# Fitting a nanobody to a DUF2795 domain-containing protein

A site made partly of charged, glycine-rich loop and partly of helices poses a mixed chemical problem. A binder must compete with water for polar groups, accommodate charges of both signs and fit whatever nonpolar surface is available. The target here, a DUF2795 domain-containing protein from a Chloroflexota bacterium, offered such a site to a 123-residue nanobody.

Target sequence: MAEREDPAVRGGEKGGRASLHSPKVSAAQIQVYLKGMDYPSGKQGIISKAKENGAPDNVMAFLNRLPEREYRRPNEVEQEFGKMKSA

Starting nanobody: QVQLVESGGGLAKPGGSLRLSCVATGTIFFIIYMGWYRQAPGKDRELVAEIADGGSTTYADSVKGRFTISRDDAKNAVYLQMSDLKSEDTAVYYCNIDLLVFDGDWLDERSYWGQGTRVTVSS

Modelled complex:
């Protein structure tokens, strides 16, 4: 029963996370934050590019969960998104 | 569905110590932040401490040097070691986690709260 958002959390987030969360993103929208990637690349290269492009916390958290492997094409990141969604 | 189980609250004397625990169970993909907030009667809920996935911590000024937050990712748990307790620390303490979740084809971020555990510091 801890799933519900508590509406009383306002102003009380001083020094902590604001109630403003990252917007929902699709696999295609993640590619916006990977604009300019040079493939092939490892996980860290992908993370660095996303950070450079201003990726929000939910995108960064997803990318931090990517398997450590070589990514040869942009769609391989979308394939990992699909695997995690289905897991 | 995610459930938070808080424990460790109770009555303490000034200068005493308590350790709060919070364990998250259920379908958990990835926890971005874990933290503790508190709410005294008639006041807004305020951050006490939070710890990010990378281990970076943030503390309210009023608890720096007295409280220590830690997390155990293997157990999906967050802890608050409270030392040198003061009457001003009297409040209900709430565990909070911020998860990465999938909502259909969308990646989302969801916040979950415990039911709270009371800490009372009185002489």
């Amino acid at each position: 029963m801890a799933e519900r958002e508590d509406p009383a959390v306002r102003g009380g987030e001083k020094g902590g996370r604001a109630s403003l969360h990252s917007p929902k993103v699709s696999a295609a929208q993640i590619q916006v934050y990977l604009k300019g990637m040079d493939y092939p690349s490892g996980k860290q290269g992908i993370i660095s590019k996303a950070k450079e492009n201003g990726a929000p916390d939910n995108v960064m958290a997803f990318l931090n969960r990517l398997p450590e492997r070589e990514y040869r094409r942009p769609n391989e990141v979308e394939q990992e998104f699909g695997k995690m969604k289905s897991a | 569905q995610v459930q938070l189980v808080e424990s460790g609250g109770g009555l303490a004397k000034p200068g005493g110590s308590l350790r709060l625990s919070c364990v998250a169970t259920g379908t958990i993909f990835f926890i971005i932040y874990m933290g503790w907030y508190r709410q005294a009667p008639g006041k807004d809920r305020e951050l006490v401490a939070e710890i990010a996935d990378g281990g970076s911590t943030t503390y309210a000024d009023s608890v720096k040097g007295r409280f220590t937050i830690s997390r155990d990712d293997a157990k999906n748990a967050v802890y608050l070691q409270m030392s040198d307790l003061k009457s001003e620390d009297t409040a209900v303490y709430y565990c909070n986690i911020d998860l990465l979740v999938f909502d259909g084809d969308w990646l989302d971020e969801r916040s979950y709260w415990g039911q709270g555990t009371r800490v009372t510091v009185s002489s």

All structures and effects on binding described here were computed, and none was measured in a laboratory. Residues are numbered sequentially along each chain, not by an antibody scheme. At each step, a script mutated the parent, meaning the best design so far.

## Step 1: F102L + D105G

Phe102 and Asp105, in the binder's third binding loop (CDR3), became leucine and glycine. Their contacts were unknown because the starting design could not be placed reliably on the target. The pair was predicted to disfavor binding and was dropped. The variant could not be placed either, and neither mutation could be blamed alone.

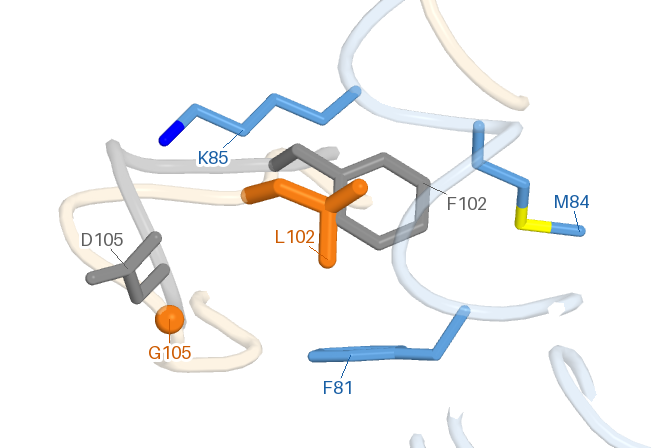
F102L + D105G near target Phe81, Met84 and Lys85, with old side chains gray, new ones orange and target residues blue. Each close-up shows one of several predicted models, with close polar atoms joined by dashes; some don't hold up in repeat predictions, and the text doesn't count them.

## Step 2: F29Y

Binder Phe29, a CDR1 residue with no assignable partners, gained a hydroxyl group. Under F29Y, predicted affinity moved downward, so phenylalanine stayed. No dependable structure was available to explain why.

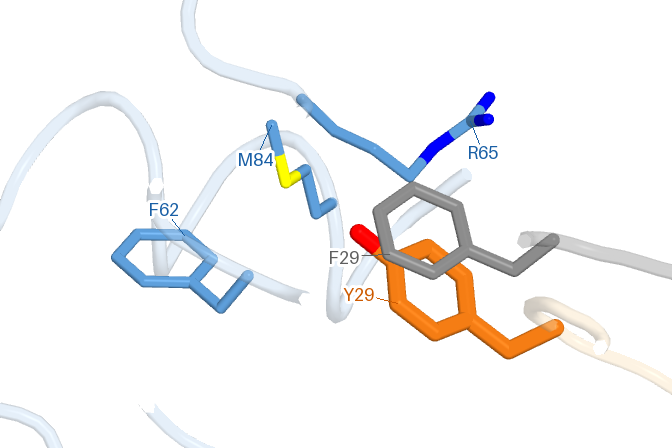
F29Y with target Phe62, Arg65 and Met84.

## Step 3: F102E

Binder Phe102, its contacts still unknown, became negatively charged glutamate. Were the binder to take on F102E, the expected result would be a loss of binding. The parent was retained. Although the complex remained unresolved, the result suggested that the aromatic ring was useful.

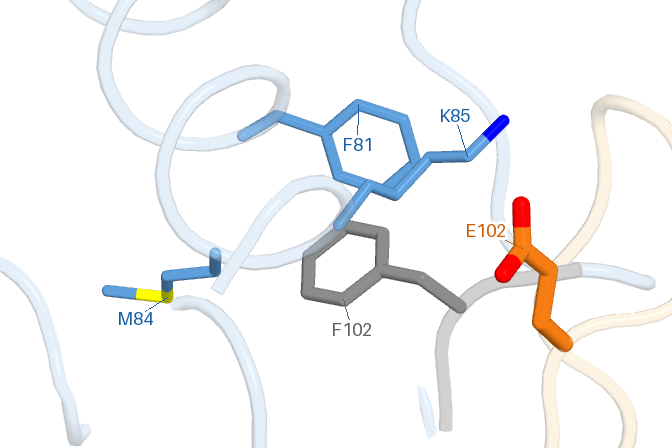
F102E with target Phe81, Met84 and Lys85.

## Step 4: F102Q

The same phenylalanine became glutamine, glutamate's neutral counterpart. Relative to the parent, F102Q weakened the predicted association and was discarded, again without a trustworthy structure. Charge alone therefore seemed a poorer explanation than loss of the ring, which every change at this position had shared.

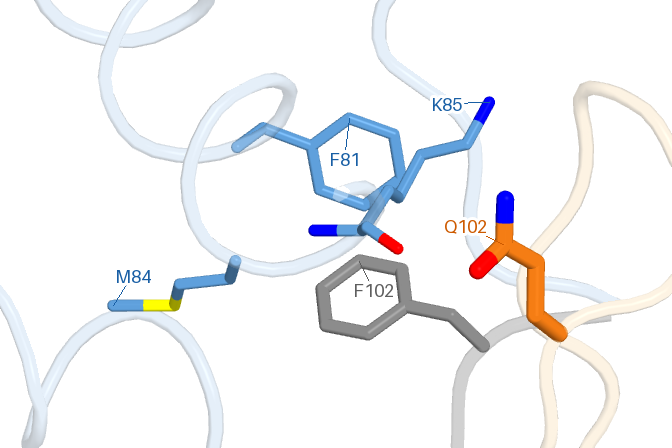
F102Q with target Phe81, Met84 and Lys85.

## Step 5: L107G

Binder Leu107, in CDR3 and without known partners, lost its side chain. Under L107G, modelled binding was worse, and leucine stayed. Glycine removes nonpolar surface and loosens the backbone, but with no reliable placement these possible causes could not be separated.

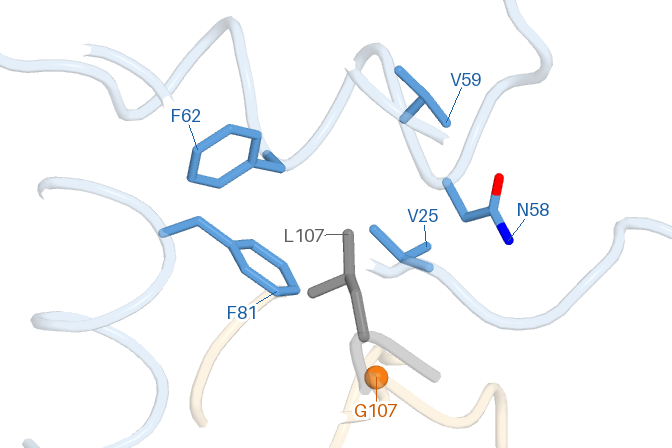
L107G with target Val25, Asn58, Phe62 and Phe81.

## Step 6: Y112K

Binder Tyr112, at the end of CDR3 and likewise unplaced, became lysine. The computed effect on binding was negligible, so the parent stood. This variant could be positioned on the target, but its lysine found no consistent partner.

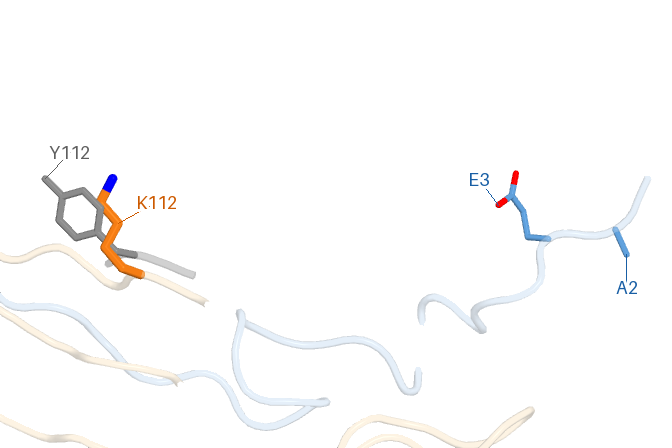
Y112K with target Ala2 and Glu3.

## Step 7: S111R

Binder Ser111, a small CDR3 residue with undefined contacts, became arginine. S111R was predicted to favor binding and was carried forward.

Arg111 lay against target Glu5, forming a salt bridge and a hydrogen bond between their backbones. It also hydrogen-bonded to the backbone of target Arg17 and Ala18. Arginine's reach and positive charge probably secured the target's loop in a way serine could not.

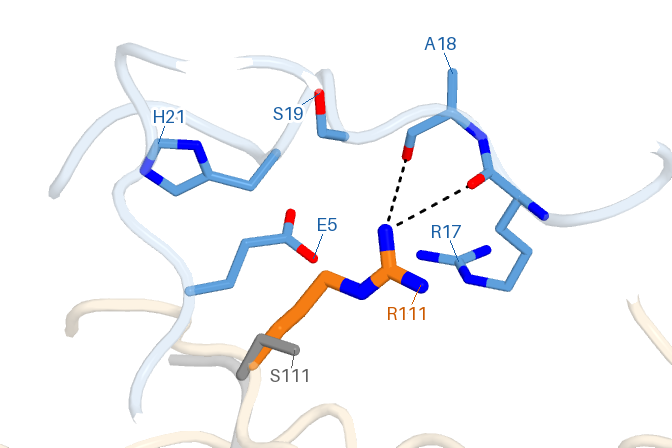
S111R with target Glu5, Arg17 and Ala18.

## Step 8: R110Y

The neighboring binder Arg110, which rested against target Arg4 despite their like charges, became tyrosine. Under R110Y, predicted affinity fell, and arginine was kept. The variant no longer settled into a reliable position. Arginines can stack through their flat guanidinium groups, so the apparent repulsion may have concealed a useful contact.

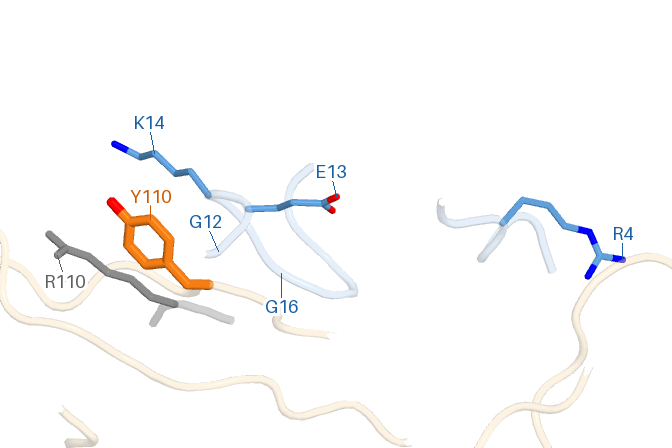
R110Y with target Arg4, Glu13 and Lys14.

## Step 9: I32L

Binder Ile32, in CDR1, only grazed target Ala61 and was exchanged for its isomer leucine. The expected result of adopting I32L was an improvement in binding, and the variant became the parent.

Leu32 packed against target Asp57. Elsewhere, binder Leu107 gained packing and a backbone hydrogen bond with target Asn58, while binder Phe30 left target Arg65. Moving the side chain's branch point apparently let the loops sit better against this helix.

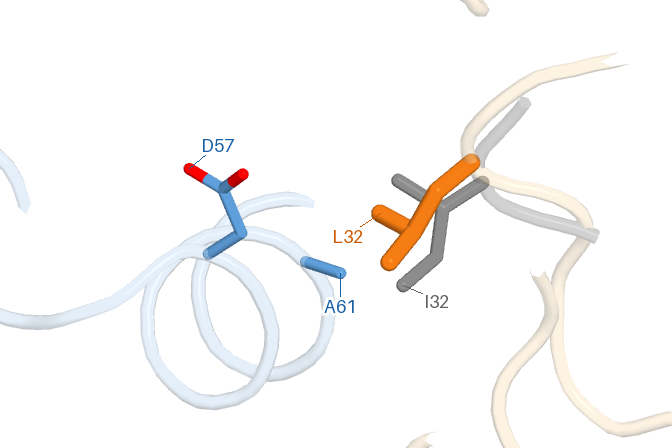
I32L with target Asp57 and Ala61.

## Step 10: R111M

Binder Arg111, paired with target Glu5 but close to the positive target Arg17, became methionine. Relative to the parent, R111M weakened the modelled association and was rejected.

Met111 kept the backbone bond and packing with Glu5 and reached target Arg10, but could form no salt bridge. Bridges from binder Glu50 to target Arg17 and binder Asp103 to target Lys24 also disappeared. Length without charge appeared insufficient.

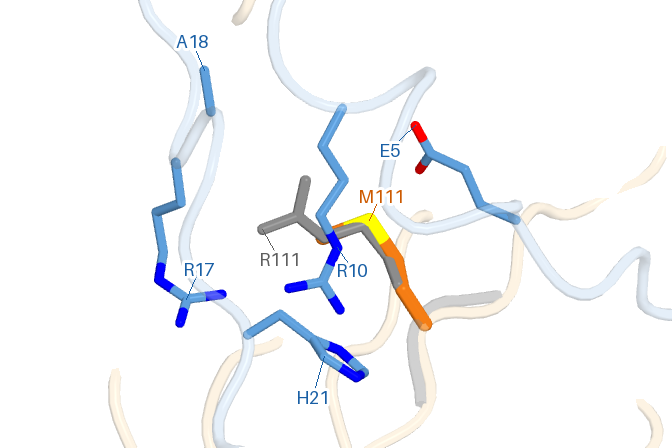
R111M with target Glu5, Arg10 and Arg17.

## Step 11: L107V

Valine replaced binder Leu107, which packed against target Asn58 and Phe81 and hydrogen-bonded through its backbone to target Val25 and Asn58. Under L107V, predicted binding was far worse, and leucine stayed. No credible arrangement of the complex remained. Valine is shorter and branches next to the backbone, so it may have disturbed the hydrogen bonds as well as the packing.

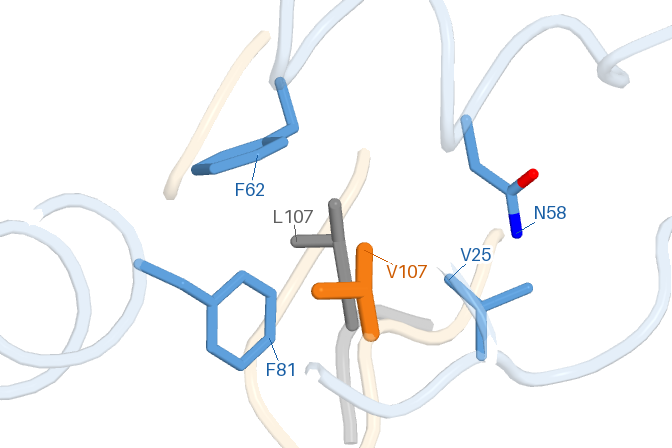
L107V with target Val25, Asn58, Phe62 and Phe81.

## Step 12: F102N + L107Y

Binder Phe102, now seen against target Phe81, Met84 and Lys85, became asparagine, while binder Leu107, against target Asn58 and Phe81, became tyrosine. The combination was computed to be strongly unfavorable and was dropped. The variant could not be placed with confidence. Shrinking one nonpolar side chain and enlarging the other, with polarity added to both, plausibly spoiled their fit, although their separate effects were unknown.

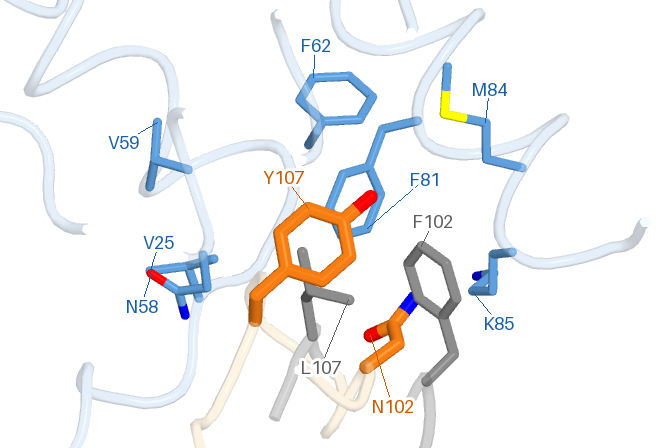
F102N + L107Y laid onto the earlier design's pose, with target Asn58, Phe81, Met84 and Lys85.

## Step 13: R111S

Binder Arg111, the partner of target Glu5, reverted to serine, now with Leu32 present in the binder. R111S was predicted to disfavor binding strongly, so arginine stayed.

Ser111 merely brushed target His21, and binder Asp108 and Tyr112 lost their respective salt bridge and packing with target Arg4. Methionine had kept part of the hold on Glu5 and cost less, suggesting that both reach and charge mattered.

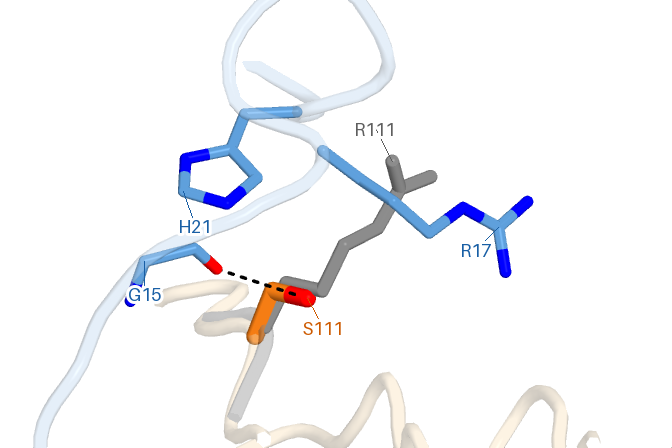
R111S, with the old binder laid onto the new pose, near target Gly15, Arg17 and His21.

## Step 14: L100V

Binder Leu100, a CDR3 residue lying against target Asn58, was shortened to valine. Under L100V, predicted affinity hardly moved, and the parent was retained. Val100 still reached Asn58, and binder Leu107 gained packing with target Val25. Either aliphatic side chain seemed adequate here.

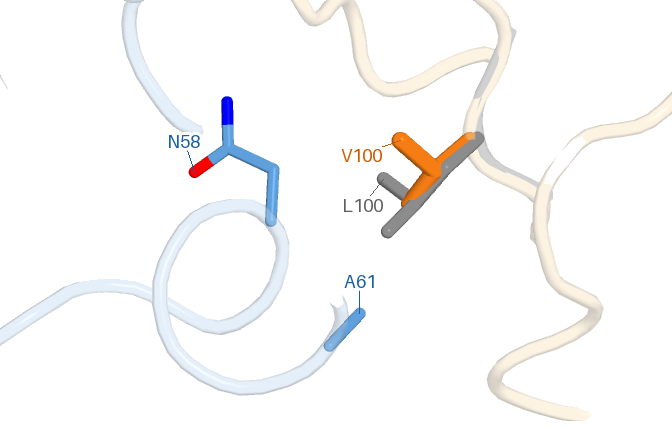
L100V with target Asn58 and Ala61.

## Step 15: L107A

Binder Leu107, in contact with target Val25, Asn58 and Phe81, was trimmed to alanine. Were the binder to take on L107A, the predicted result would be a loss of binding. Leucine was kept.

Ala107 still met Val25 and Phe81 but lost Asn58, and other CDR1 and CDR3 contacts rearranged. The penalty was smaller than valine's, suggesting that shape mattered as well as size.

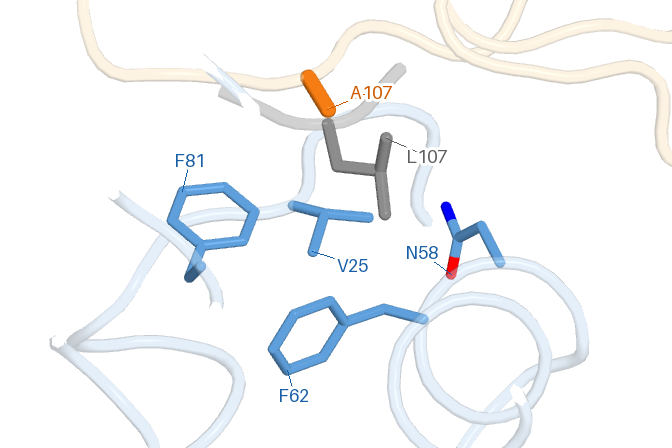
L107A with target Val25, Asn58, Phe62 and Phe81.

## Step 16: F30D + D108E

In CDR1, binder Phe30, which lay against target Ala61, became aspartate. In CDR3, binder Asp108, which formed a salt bridge with target Arg4 and touched target Lys24, became glutamate. Relative to the parent, the pair strengthened the predicted association, and both were carried forward.

Asp30 formed a salt bridge with target Arg65, which also gained a backbone hydrogen bond with binder Phe29. Glu108 preserved its predecessor's contacts, while binder Asp103 lost its bridge to target Lys24. The new charge pair offered a plausible explanation, but neither mutation was tested alone.

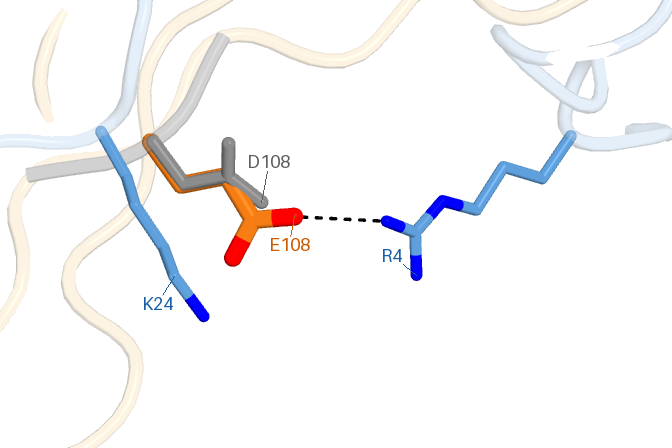
D108E with target Arg4 and Lys24.

## Step 17: D105E

Binder Asp105, salt-bridged to target Lys85, was lengthened to glutamate. Under D105E, modelled binding was essentially unaffected, and aspartate stayed. Glu105 lost the bridge and only skimmed target Val25, Ser26, Phe81 and Lys85, implying that this charge pair contributed little.

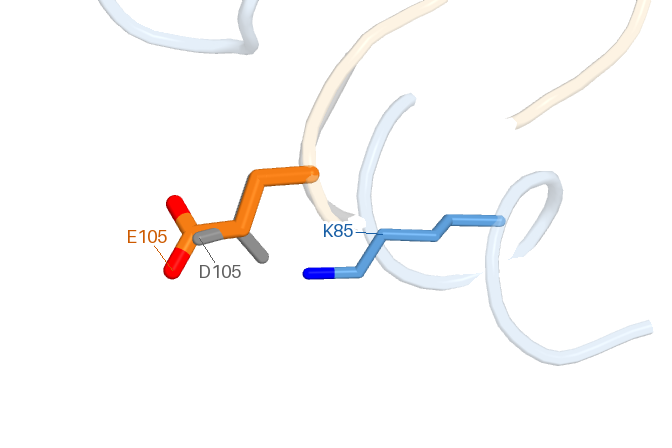
D105E with target Lys85.

## Step 18: R110E

Binder Arg110, still against target Arg4, had its charge reversed. R110E was computed to be unfavorable and was not kept.

Glu110 did not pair with Arg4 and made only glancing contact with target Arg10. Binder Glu108 also lost its bridge to Arg4, and binder Leu47 left target Gly16. As with tyrosine, removing arginine's packing seemed to cost more than relieving repulsion gained.

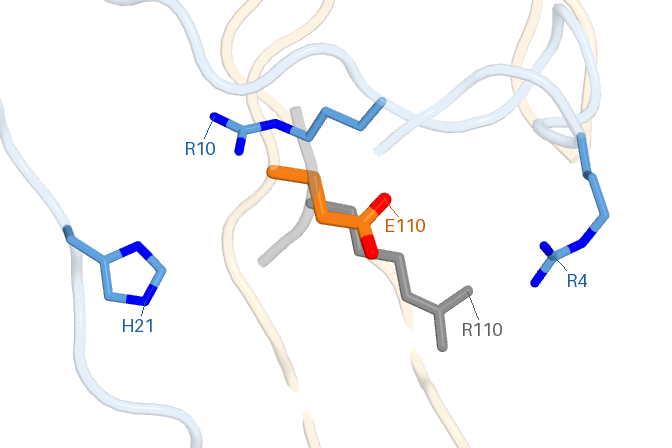
R110E with target Arg4, Arg10 and His21.

## The design with F30D + I32L + D108E + S111R

The best design overall came from step 16. It was predicted to bind far better than the starting nanobody, with moderate confidence in the modelled interface.

Final sequence: QVQLVESGGGLAKPGGSLRLSCVATGTIFDILYMGWYRQAPGKDRELVAEIADGGSTTYADSVKGRFTISRDDAKNAVYLQMSDLKSEDTAVYYCNIDLLVFDGDWLEERRYWGQGTRVTVSS

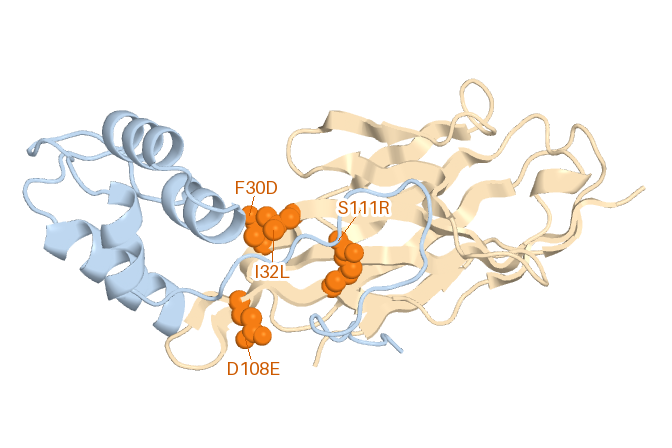
The final complex, with the target pale blue, the binder pale orange and side chains that differ from the start as orange spheres.

## What this target wants from a binder

Along the target's loop, the predictions favored a long, positive side chain at binder position 111 to engage target Glu5, and arginine at 110 beside target Arg4. Binder Glu50 and Asp98 paired with target Arg17, and the nanobody framework added backbone hydrogen bonds, although these positions were never varied.

Against the helices, the predictions favored an aromatic ring at binder position 102 and leucine at 107, both meeting target Phe81, along with phenylalanine at 29 and leucine at 32. Acidic binder Asp30 and Glu108, facing target Arg65 and Arg4, were favored as a pair. Binder positions 100, 105 and 112 tolerated the substitutions tried.

The predictions argued against removing the ring at 102, shortening the side chain at 107 or moving its branch toward the backbone, adding a hydroxyl at 29, neutralizing 111, and replacing Arg110 merely because a like charge lay nearby.